# Shaping a minibinder for a Crp/Fnr regulator

A phenylalanine on one of the target's helices offers an aromatic ring to any approaching binder, in a site that mixes nonpolar, polar and charged side chains. The target is a Crp/Fnr family transcriptional regulator from Bacteroidota, and an 83-residue minibinder meets it with two helices.

Target: MLPPFLIAELNRANVSPDLMEQILKHTSFLDVKSQTLLVRPGDVCANVFLVLSGGFVCRYVDDVLDIEKTINFYMPDLHPFMSCVDSFFSGLPTRCELRAISNATLLTISKKDLEALVATDIHFFRFYHSLVTTALQEENDFKLKIISYTSEQLYQYLISTFPGIIQRVPSRFIAEFMGISPEWLSKLKHKI

Starting binder: MADSNDILLEVLEDAHRAYEKDLKESLEAWRELRRARRRSGDGGDDDEDEEVEEMLERLLRLVRSLLRRNERARERRRRRRRR

Co-folded model of the target and the binder:
Amino acid sequence: MLPPFLIAELNRANVSPDLMEQILKHTSFLDVKSQTLLVRPGDVCANVFLVLSGGFVCRYVDDVLDIEKTINFYMPDLHPFMSCVDSFFSGLPTRCELRAISNATLLTISKKDLEALVATDIHFFRFYHSLVTTALQEENDFKLKIISYTSEQLYQYLISTFPGIIQRVPSRFIAEFMGISPEWLSKLKHKI
Amino acid sequence: MADSNDILLEVLEDAHRAYEKDLKESLEAWRELRRARRRSGDGGDDDEDEEVEEMLERLLRLVRSLLRRNERARERRRRRRRR
């Protein structure tokens, strides 16, 4: 069963009931336990996930260089469409992980099945590419904005823009995203 | 060493370049299909075919603009570090 908000978006895009049935046919439901690595560094991530409940972080991980950096958060009310974007479009192994930060439920569909639908229906073609380009543009704007912020500005931006993020995402991943120590984040939490 | 902010942009830029490649390949395939249809005299969904080609061209321009914005942002950061 596709969630009501997605059915509404597909209706607005003039996607037919027959095409919605084809989308559902290629869609799977997943239950994922907290701390599960849905995608590991070195995997090819050829799926899009829609987060229905719970949340995920995307982390760049390089064990050789000892680098770990949280680069995105995914939750139903924040950024529900999830993938490893460095792998999804290229088909190359990802340098990232997708880690559940709570028990979560997802829908998933493969890139191959999406592309087949895109090739056969102009309404889905418009819907898919509109979603992709909007997501890429919004993430680019967000990233360019936050790299100019001080730690205090970034913290204020996160809590005002993403209500409840501090309570929903473990502090270590928020500190990783911000590029600060957990101790500095703790100070910011108390100061504000 | 990889700067923390460089990682944020680098992952996104890799996605932009890969999507750009996919769009370019789709556009060329679509142009070949349209040329073949015109040679055979099959004038089926000409308006729809034109819309798909125009949309692919627009998407390519959008993705290329995102890559330029990131390049300009990186250059501004390099200049500020050199000062």
């Amino acid at each position: 069963m596709l969630p009501p908000f997605l059915i509404a978006e597909l209706n607005r895009a003039n996607v037919s009931p027959d095409l919605m049935e084809q989308i559902l046919k290629h869609t799977s439901f997943l239950d994922v336990k907290s701390q599960t690595l849905l995608v590991r560094p070195g995997d090819v991530c050829a799926n899009v996930f829609l987060v229905l409940s719970g949340g995920f972080v995307c982390r760049y991980v390089d064990d050789v260089l000892d680098i770990e950096k949280t680069i995105n958060f995914y939750m139903p009310d924040l950024h529900p469409f999830m993938s490893c974007v460095d792998s999804f479009f290229s088909g190359l192994p990802t340098r990232c992980e997708l880690r559940a930060i709570s028990n979560a439920t997802l829908l998933t569909i493969s890139k191959k099945d999406l592309e087949a639908l895109v090739a056969t229906d102009i309404h889905f073609f418009r819907f898919y590419h509109s979603l992709v380009t909007t997501a890429l543009q919004e993430e680019n704007d967000f990233k360019l904005k936050i790299i100019s912020y001080t730690s205090e500005q970034l913290y204020q931006y996160l809590i005002s823009t993403f209500p409840g993020i501090i309570q929903r995402v473990p502090s270590r991943f928020i500190a990783e995203f911000m590029g600060i120590s957990p101790e500095w984040l703790s100070k910011l939490k108390h100061k504000i | 060493m990889a700067d923390s902010n460089d990682i944020l942009l680098e992952v996104l830029e890799d996605a932009h370049r890969a999507y750009e490649k996919d769009l370019k390949e789709s556009l060329e395939a679509w142009r070949e299909l349209r040329r073949a249809r015109r040679r055979s005299g099959d004038g089926g969904d000409d308006d729809e075919d034109e819309e798909v080609e125009e949309m692919l061209e627009r998407l390519l321009r959008l993705v290329r603009s995102l890559l330029r914005r990131n390049e300009r942002a990186r250059e501004r950061r390099r200049r500020r570090r050199r000062r």

All structures and changes in binding here are predictions, not measurements. Each candidate alters the parent, meaning the best binder so far.

## Candidate 1

Problem: For binding, is I7L/L8F/L12I/E48I an upgrade or a downgrade?

Solution: A large predicted downgrade. On the binder's first helix, Phe8 reaches target Ile146 and Phe177, but Leu7 trades target Lys69 for Ile67, and Ile12 loses target Glu139. Ile48, on the second helix, keeps target Ile122. Reshaping three close neighbours may spoil the fit, even though all stay hydrophobic.

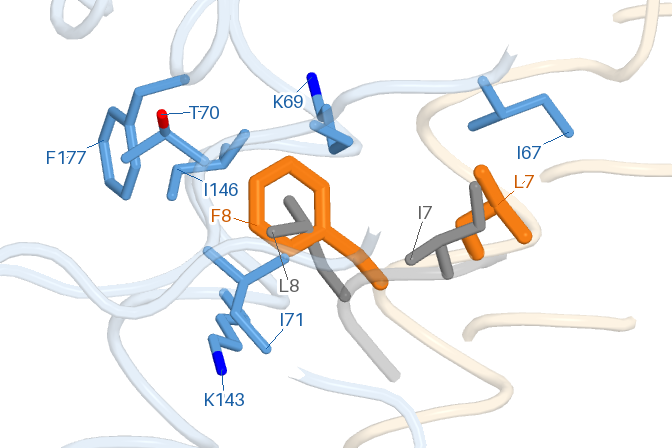
L8F and I7L near target Lys69, Ile146 and Phe177, with old side chains gray, new ones orange and target residues blue. Throughout, dashed lines are the polar contacts of just the one model drawn; the discussion ignores those that don't recur across predictions.

## Candidate 2

Problem: With N5Q/A18F, does the binder hold on any differently?

Solution: Yes, its predicted hold weakens. Gln5 still meets target Ile147, and Phe18 meets target Phe89 and Ser90, as alanine did. The ring adds bulk without new partners, but the contacts do not clearly explain the decline.

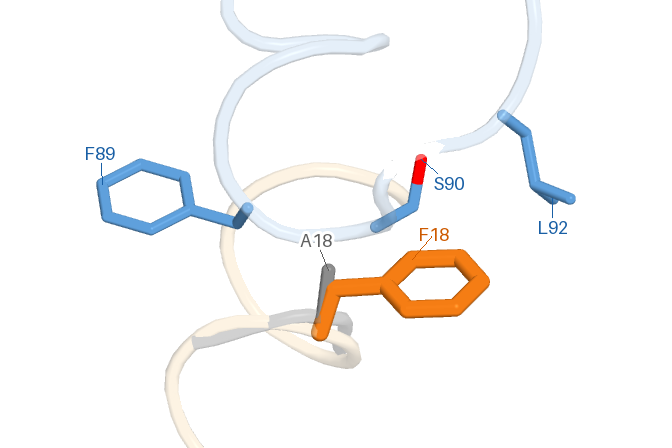
A18F beside target Phe89 and Ser90.

## Candidate 3

Problem: Is S4D/V11H/E48Y/L66V worth synthesizing for tighter binding?

Solution: No, it is predicted to bind far worse. Asp4 loses serine's hydrogen bond to target Lys69, His11 exchanges target Ile71 for Asp86, and the shorter Val66 largely withdraws from target Leu136, Gln137 and Asn140. These losses probably outweigh Tyr48's new hydrogen bond to the backbone of target Ile122.

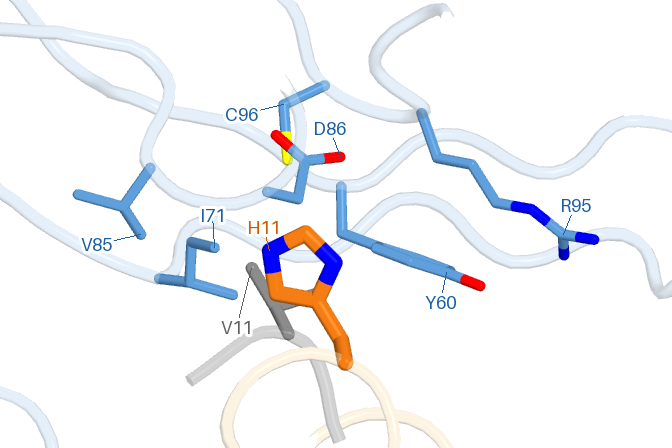
V11H among target Tyr60, Ile71 and Asp86.

## Candidate 4

Problem: How does L9Y/Y19M/N70K/A73W affect binding?

Solution: Unfavourably: predicted binding suffers. The parent's Tyr19 lies against target Phe89, Val132, Thr133 and Leu136 and hydrogen-bonds to His129. Methionine keeps only part of that packing and loses the bond. Lys70 gives up a hydrogen bond to target Asn140 and brings positive charge near target Lys143. Tyr9 and Trp73 both touch target Ile147, apparently too little compensation.

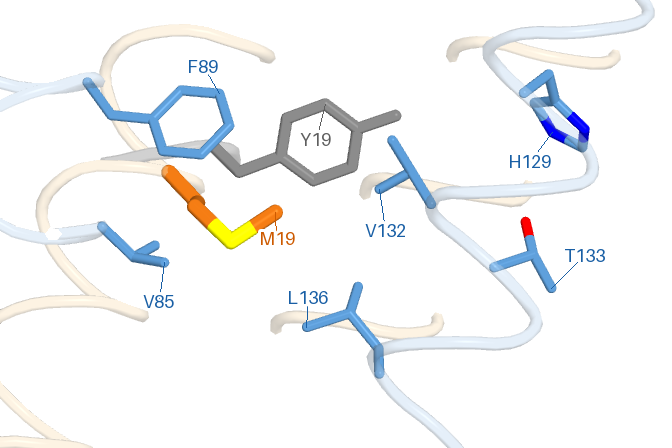
Y19M among target Phe89, His129 and Leu136.

## Candidate 5

Problem: Is L9H/E10L a step up or down for binding?

Solution: A long step down, as modelled. His9 swaps target Leu144 for Lys143, while Leu10 cannot keep glutamate's salt bridge to target Arg95. Binder Ser4 and Ile7 also lose contacts with target Lys69. Either the added polarity or the missing charge could be responsible.

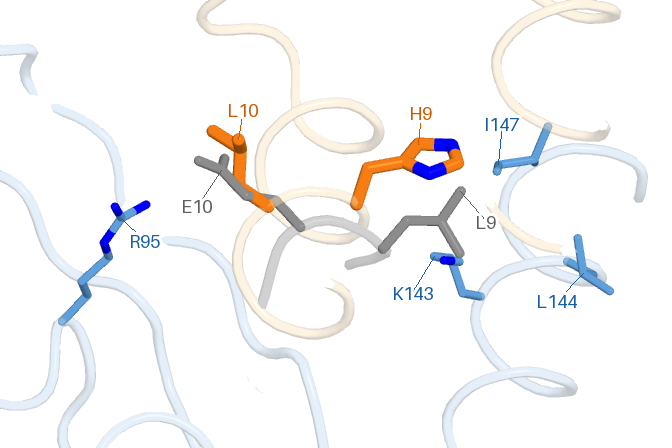
L9H and E10L with target Arg95, Lys143, Leu144 and Ile147.

## Candidate 6

Problem: Does swapping in L59H/R69I alter the binder's grip?

Solution: Yes, the computed grip loosens. On the second helix, His59 gains a hydrogen bond to target Thr133, but Ile69 forfeits arginine's salt bridge to target Asp141 and only grazes Leu144. Losing that charge pair is a plausible cause.

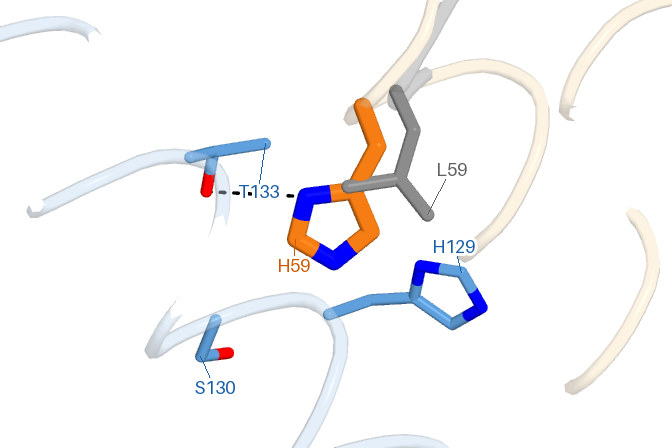
L59H beside target His129, Ser130 and Thr133.

## Candidate 7

Problem: If tighter binding is the goal, is A15N/H16N worth making?

Solution: Likely so, since predicted binding improves. Midway along the first helix, Asn15 keeps target Val85, leaves Phe89 and hydrogen-bonds to the Asp86 backbone. Asn16 replaces histidine's packing against target Leu136 and Asn140 with a hydrogen bond to Asn140. Binder Asn5 also gains a bond to the backbone of target Ile147. Short amides seem to suit these polar groups, and both changes enter the parent.

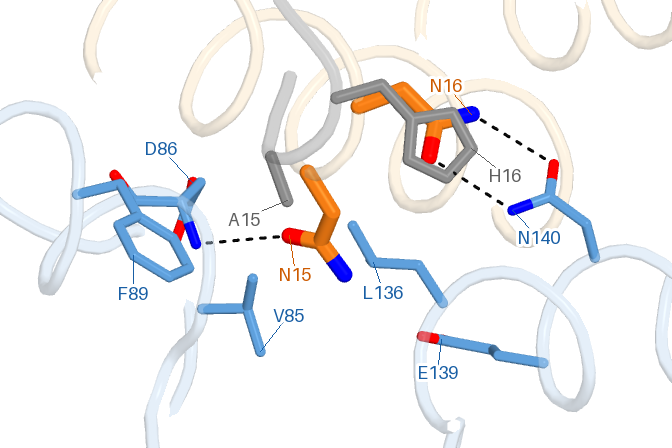
A15N and H16N with target Val85, Asp86 and Asn140.

## Candidate 8

Problem: What effect does L62A/R69W have on binding?

Solution: A strongly unfavourable one is predicted. Ala62 scarcely reaches target Thr133 and Gln137, where leucine rested. Trp69 lies against target Asn140 and Leu144 but cannot form the Asp141 salt bridge. The hydrogen bonds from binder Asn5 and Asn16 also vanish, suggesting a disturbance across both helices.

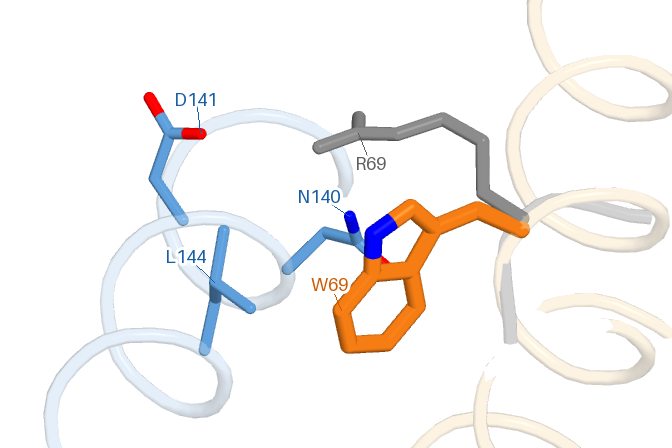
R69W near target Asn140, Asp141 and Leu144.

## Candidate 9

Problem: Does E10M/D14E/L59N/L66F upgrade or downgrade binding?

Solution: Neither; the prediction is a sideways move. Met10 trades the salt bridge with target Arg95 for contact with Tyr60, while Glu14 maintains the other bridge to that arginine. Asn59 shifts from target His129 to Thr133, and Phe66 retains leucine's partners. The charge at binder position 10 thus appears dispensable here. The parent stays.

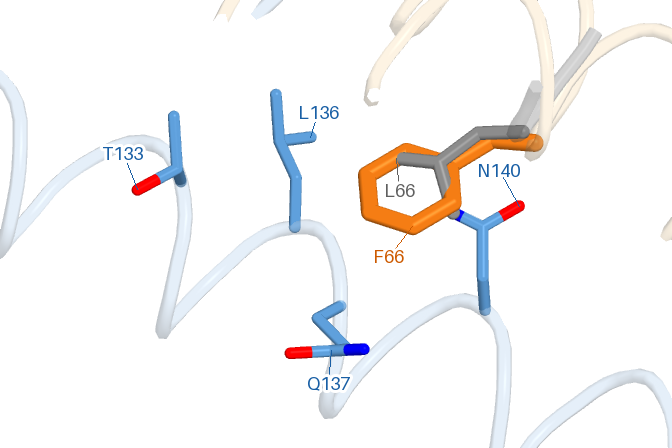
L66F against target Leu136, Gln137 and Asn140.

## Candidate 10

Problem: Does the binder hold the target differently with D22Y/W30Y/G44R/L59A?

Solution: Yes, it is expected to hold on better. Binder Asp22 pairs with target Lys111 but sits near the like-charged Glu115. Tyrosine gives up that bridge, hydrogen-bonds to Glu115 and keeps contact with target Phe89. Tyr30 and the loop residue Arg44 make no lasting contact, and Ala59 only brushes target Thr133. Turning repulsion into a hydrogen bond may explain the gain, although D22Y is not tested alone. All four changes carry forward.

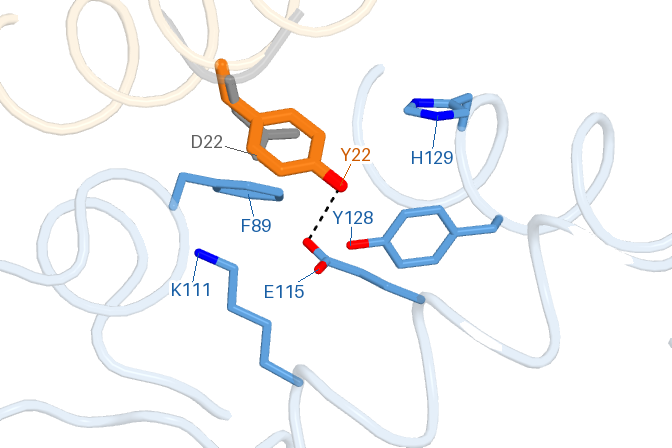
D22Y among target Phe89, Lys111 and Glu115.

## Candidate 11

Problem: Does L8M/L12F/N16M/R69I merit synthesis as a tighter binder?

Solution: No, weaker binding is predicted. Met8 exchanges target Lys143 for Ile146 and Phe177, and Phe12 keeps only target Glu139 among leucine's partners. Met16 loses the hydrogen bond to target Asn140, and Ile69 the salt bridge to target Asp141. The new nonpolar contacts seem unable to repay these losses.

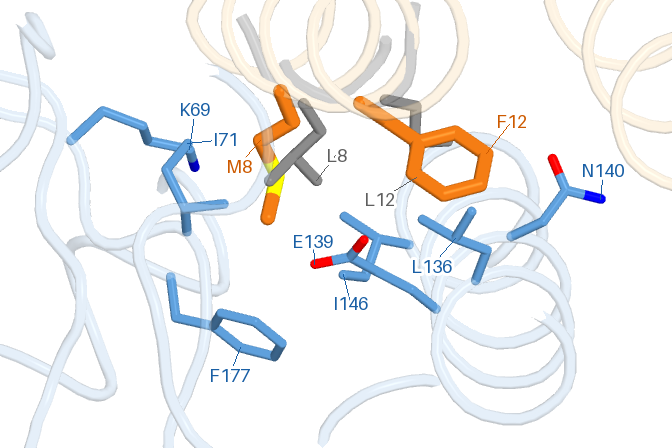
L8M and L12F with target Glu139, Ile146 and Phe177.

## Candidate 12

Problem: How would you characterise the effect of K21I/D49H?

Solution: Neutral: computed binding is essentially unaltered. Neither binder position engages the target steadily before or after, which probably explains why removing their charges matters little. Neither change is kept.

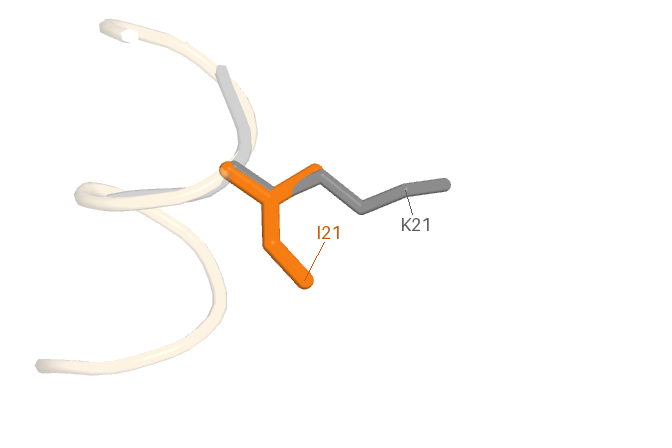
K21I, with no target residue near enough to show.

## Candidate 13

Problem: Is N5A/D14E/L62G/R69W an upgrade or a downgrade?

Solution: A severe downgrade in predicted binding. Ala5 loses both packing and a hydrogen bond with target Ile147. Gly62 leaves target Thr133 and may weaken its own helix, while Trp69 breaks the pairing with target Asp141. Glu14 still bridges to target Arg95 and appears in the neutral candidate 9, making it the least likely cause.

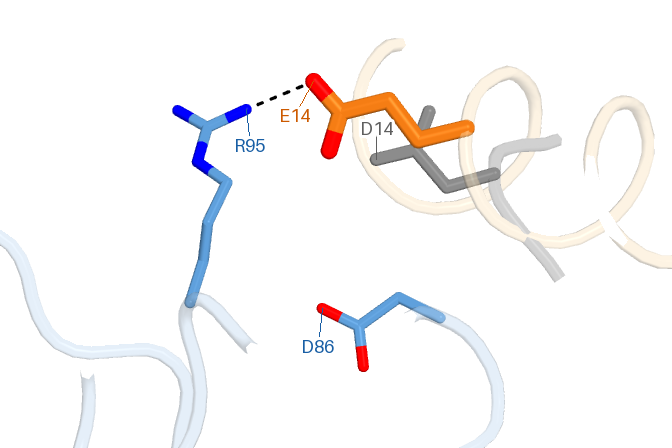
D14E beside target Asp86 and Arg95.

## Candidate 14

Problem: If we swap in A2Y/L33K, does the hold change?

Solution: Not really; the modelled hold is about the same. Tyr2 gains contact with target Ile67, while Lys33 stays off the interface. A contact so near the binder's tip may be too mobile to help. The parent remains.

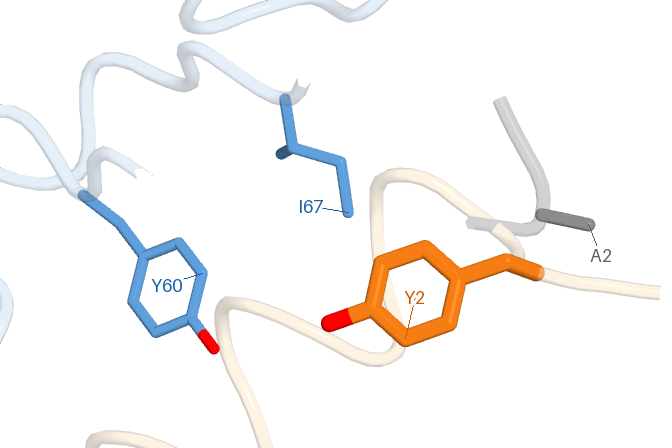
A2Y near target Tyr60 and Ile67, with the old binder overlaid on the new pose.

## Candidate 15

Problem: Is A2Y/E48A worth making for stronger binding?

Solution: Probably not; predicted binding looks unchanged. Tyr2 again meets target Ile67, while Ala48 nearly loses touch with target Ile122. Both contacts may be minor, or their effects may cancel. Neither change is adopted.

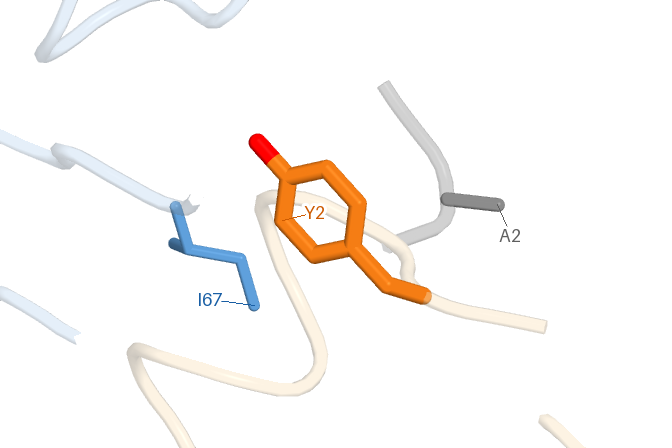
A2Y beside target Ile67, with the old binder overlaid on the new pose.

## What this target wants

Candidate 10 is the best design, carrying A15N/H16N/D22Y/W30Y/G44R/L59A. It is predicted to bind better than the start, and its interface is modelled with confidence.

Final binder: MADSNDILLEVLEDNNRAYEKYLKESLEAYRELRRARRRSGDGRDDDEDEEVEEMLERALRLVRSLLRRNERARERRRRRRRR

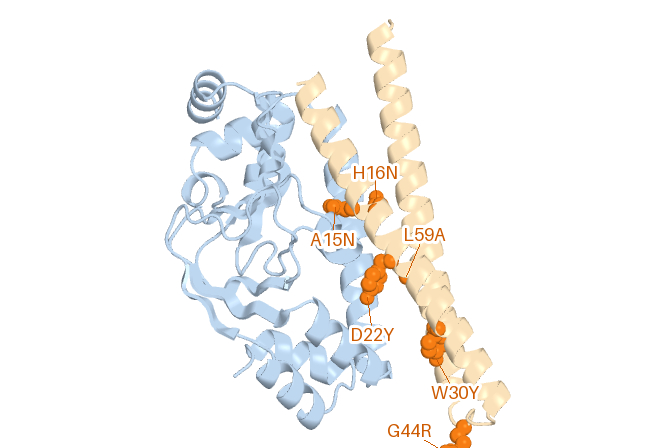
The final complex, with the target pale blue, the binder pale orange and side chains that differ from the start as orange spheres.

Because every candidate combines changes, lessons about single positions are inferences. On the binder's first helix, the predictions favour aliphatic side chains at Ile7, Leu8, Leu9, Val11 and Leu12, facing target Tyr60, Ile71, Lys143, Leu144 and Ile147. They favour small hydrogen-bonding groups at Ser4, Asn5, Asn15 and Asn16, and tyrosines at 19 and 22 that share target Phe89 while bonding to His129 and Glu115. An acid at binder position 14 maintains a bridge to target Arg95.

On the second helix, the predictions favour Leu62 against target Thr133, a large hydrophobic residue at 66 against target Leu136, and Arg69 paired with target Asp141. Binder Val52, Met55 and Leu56 cover target Phe125 but remain untested.

They argue against replacing Arg69, shrinking Leu62 or Leu66, and reshaping the first helix's aliphatic patch. Extra bulk is no reliable route to better predicted binding, whereas both gains come with new hydrogen bonds to polar groups already within reach.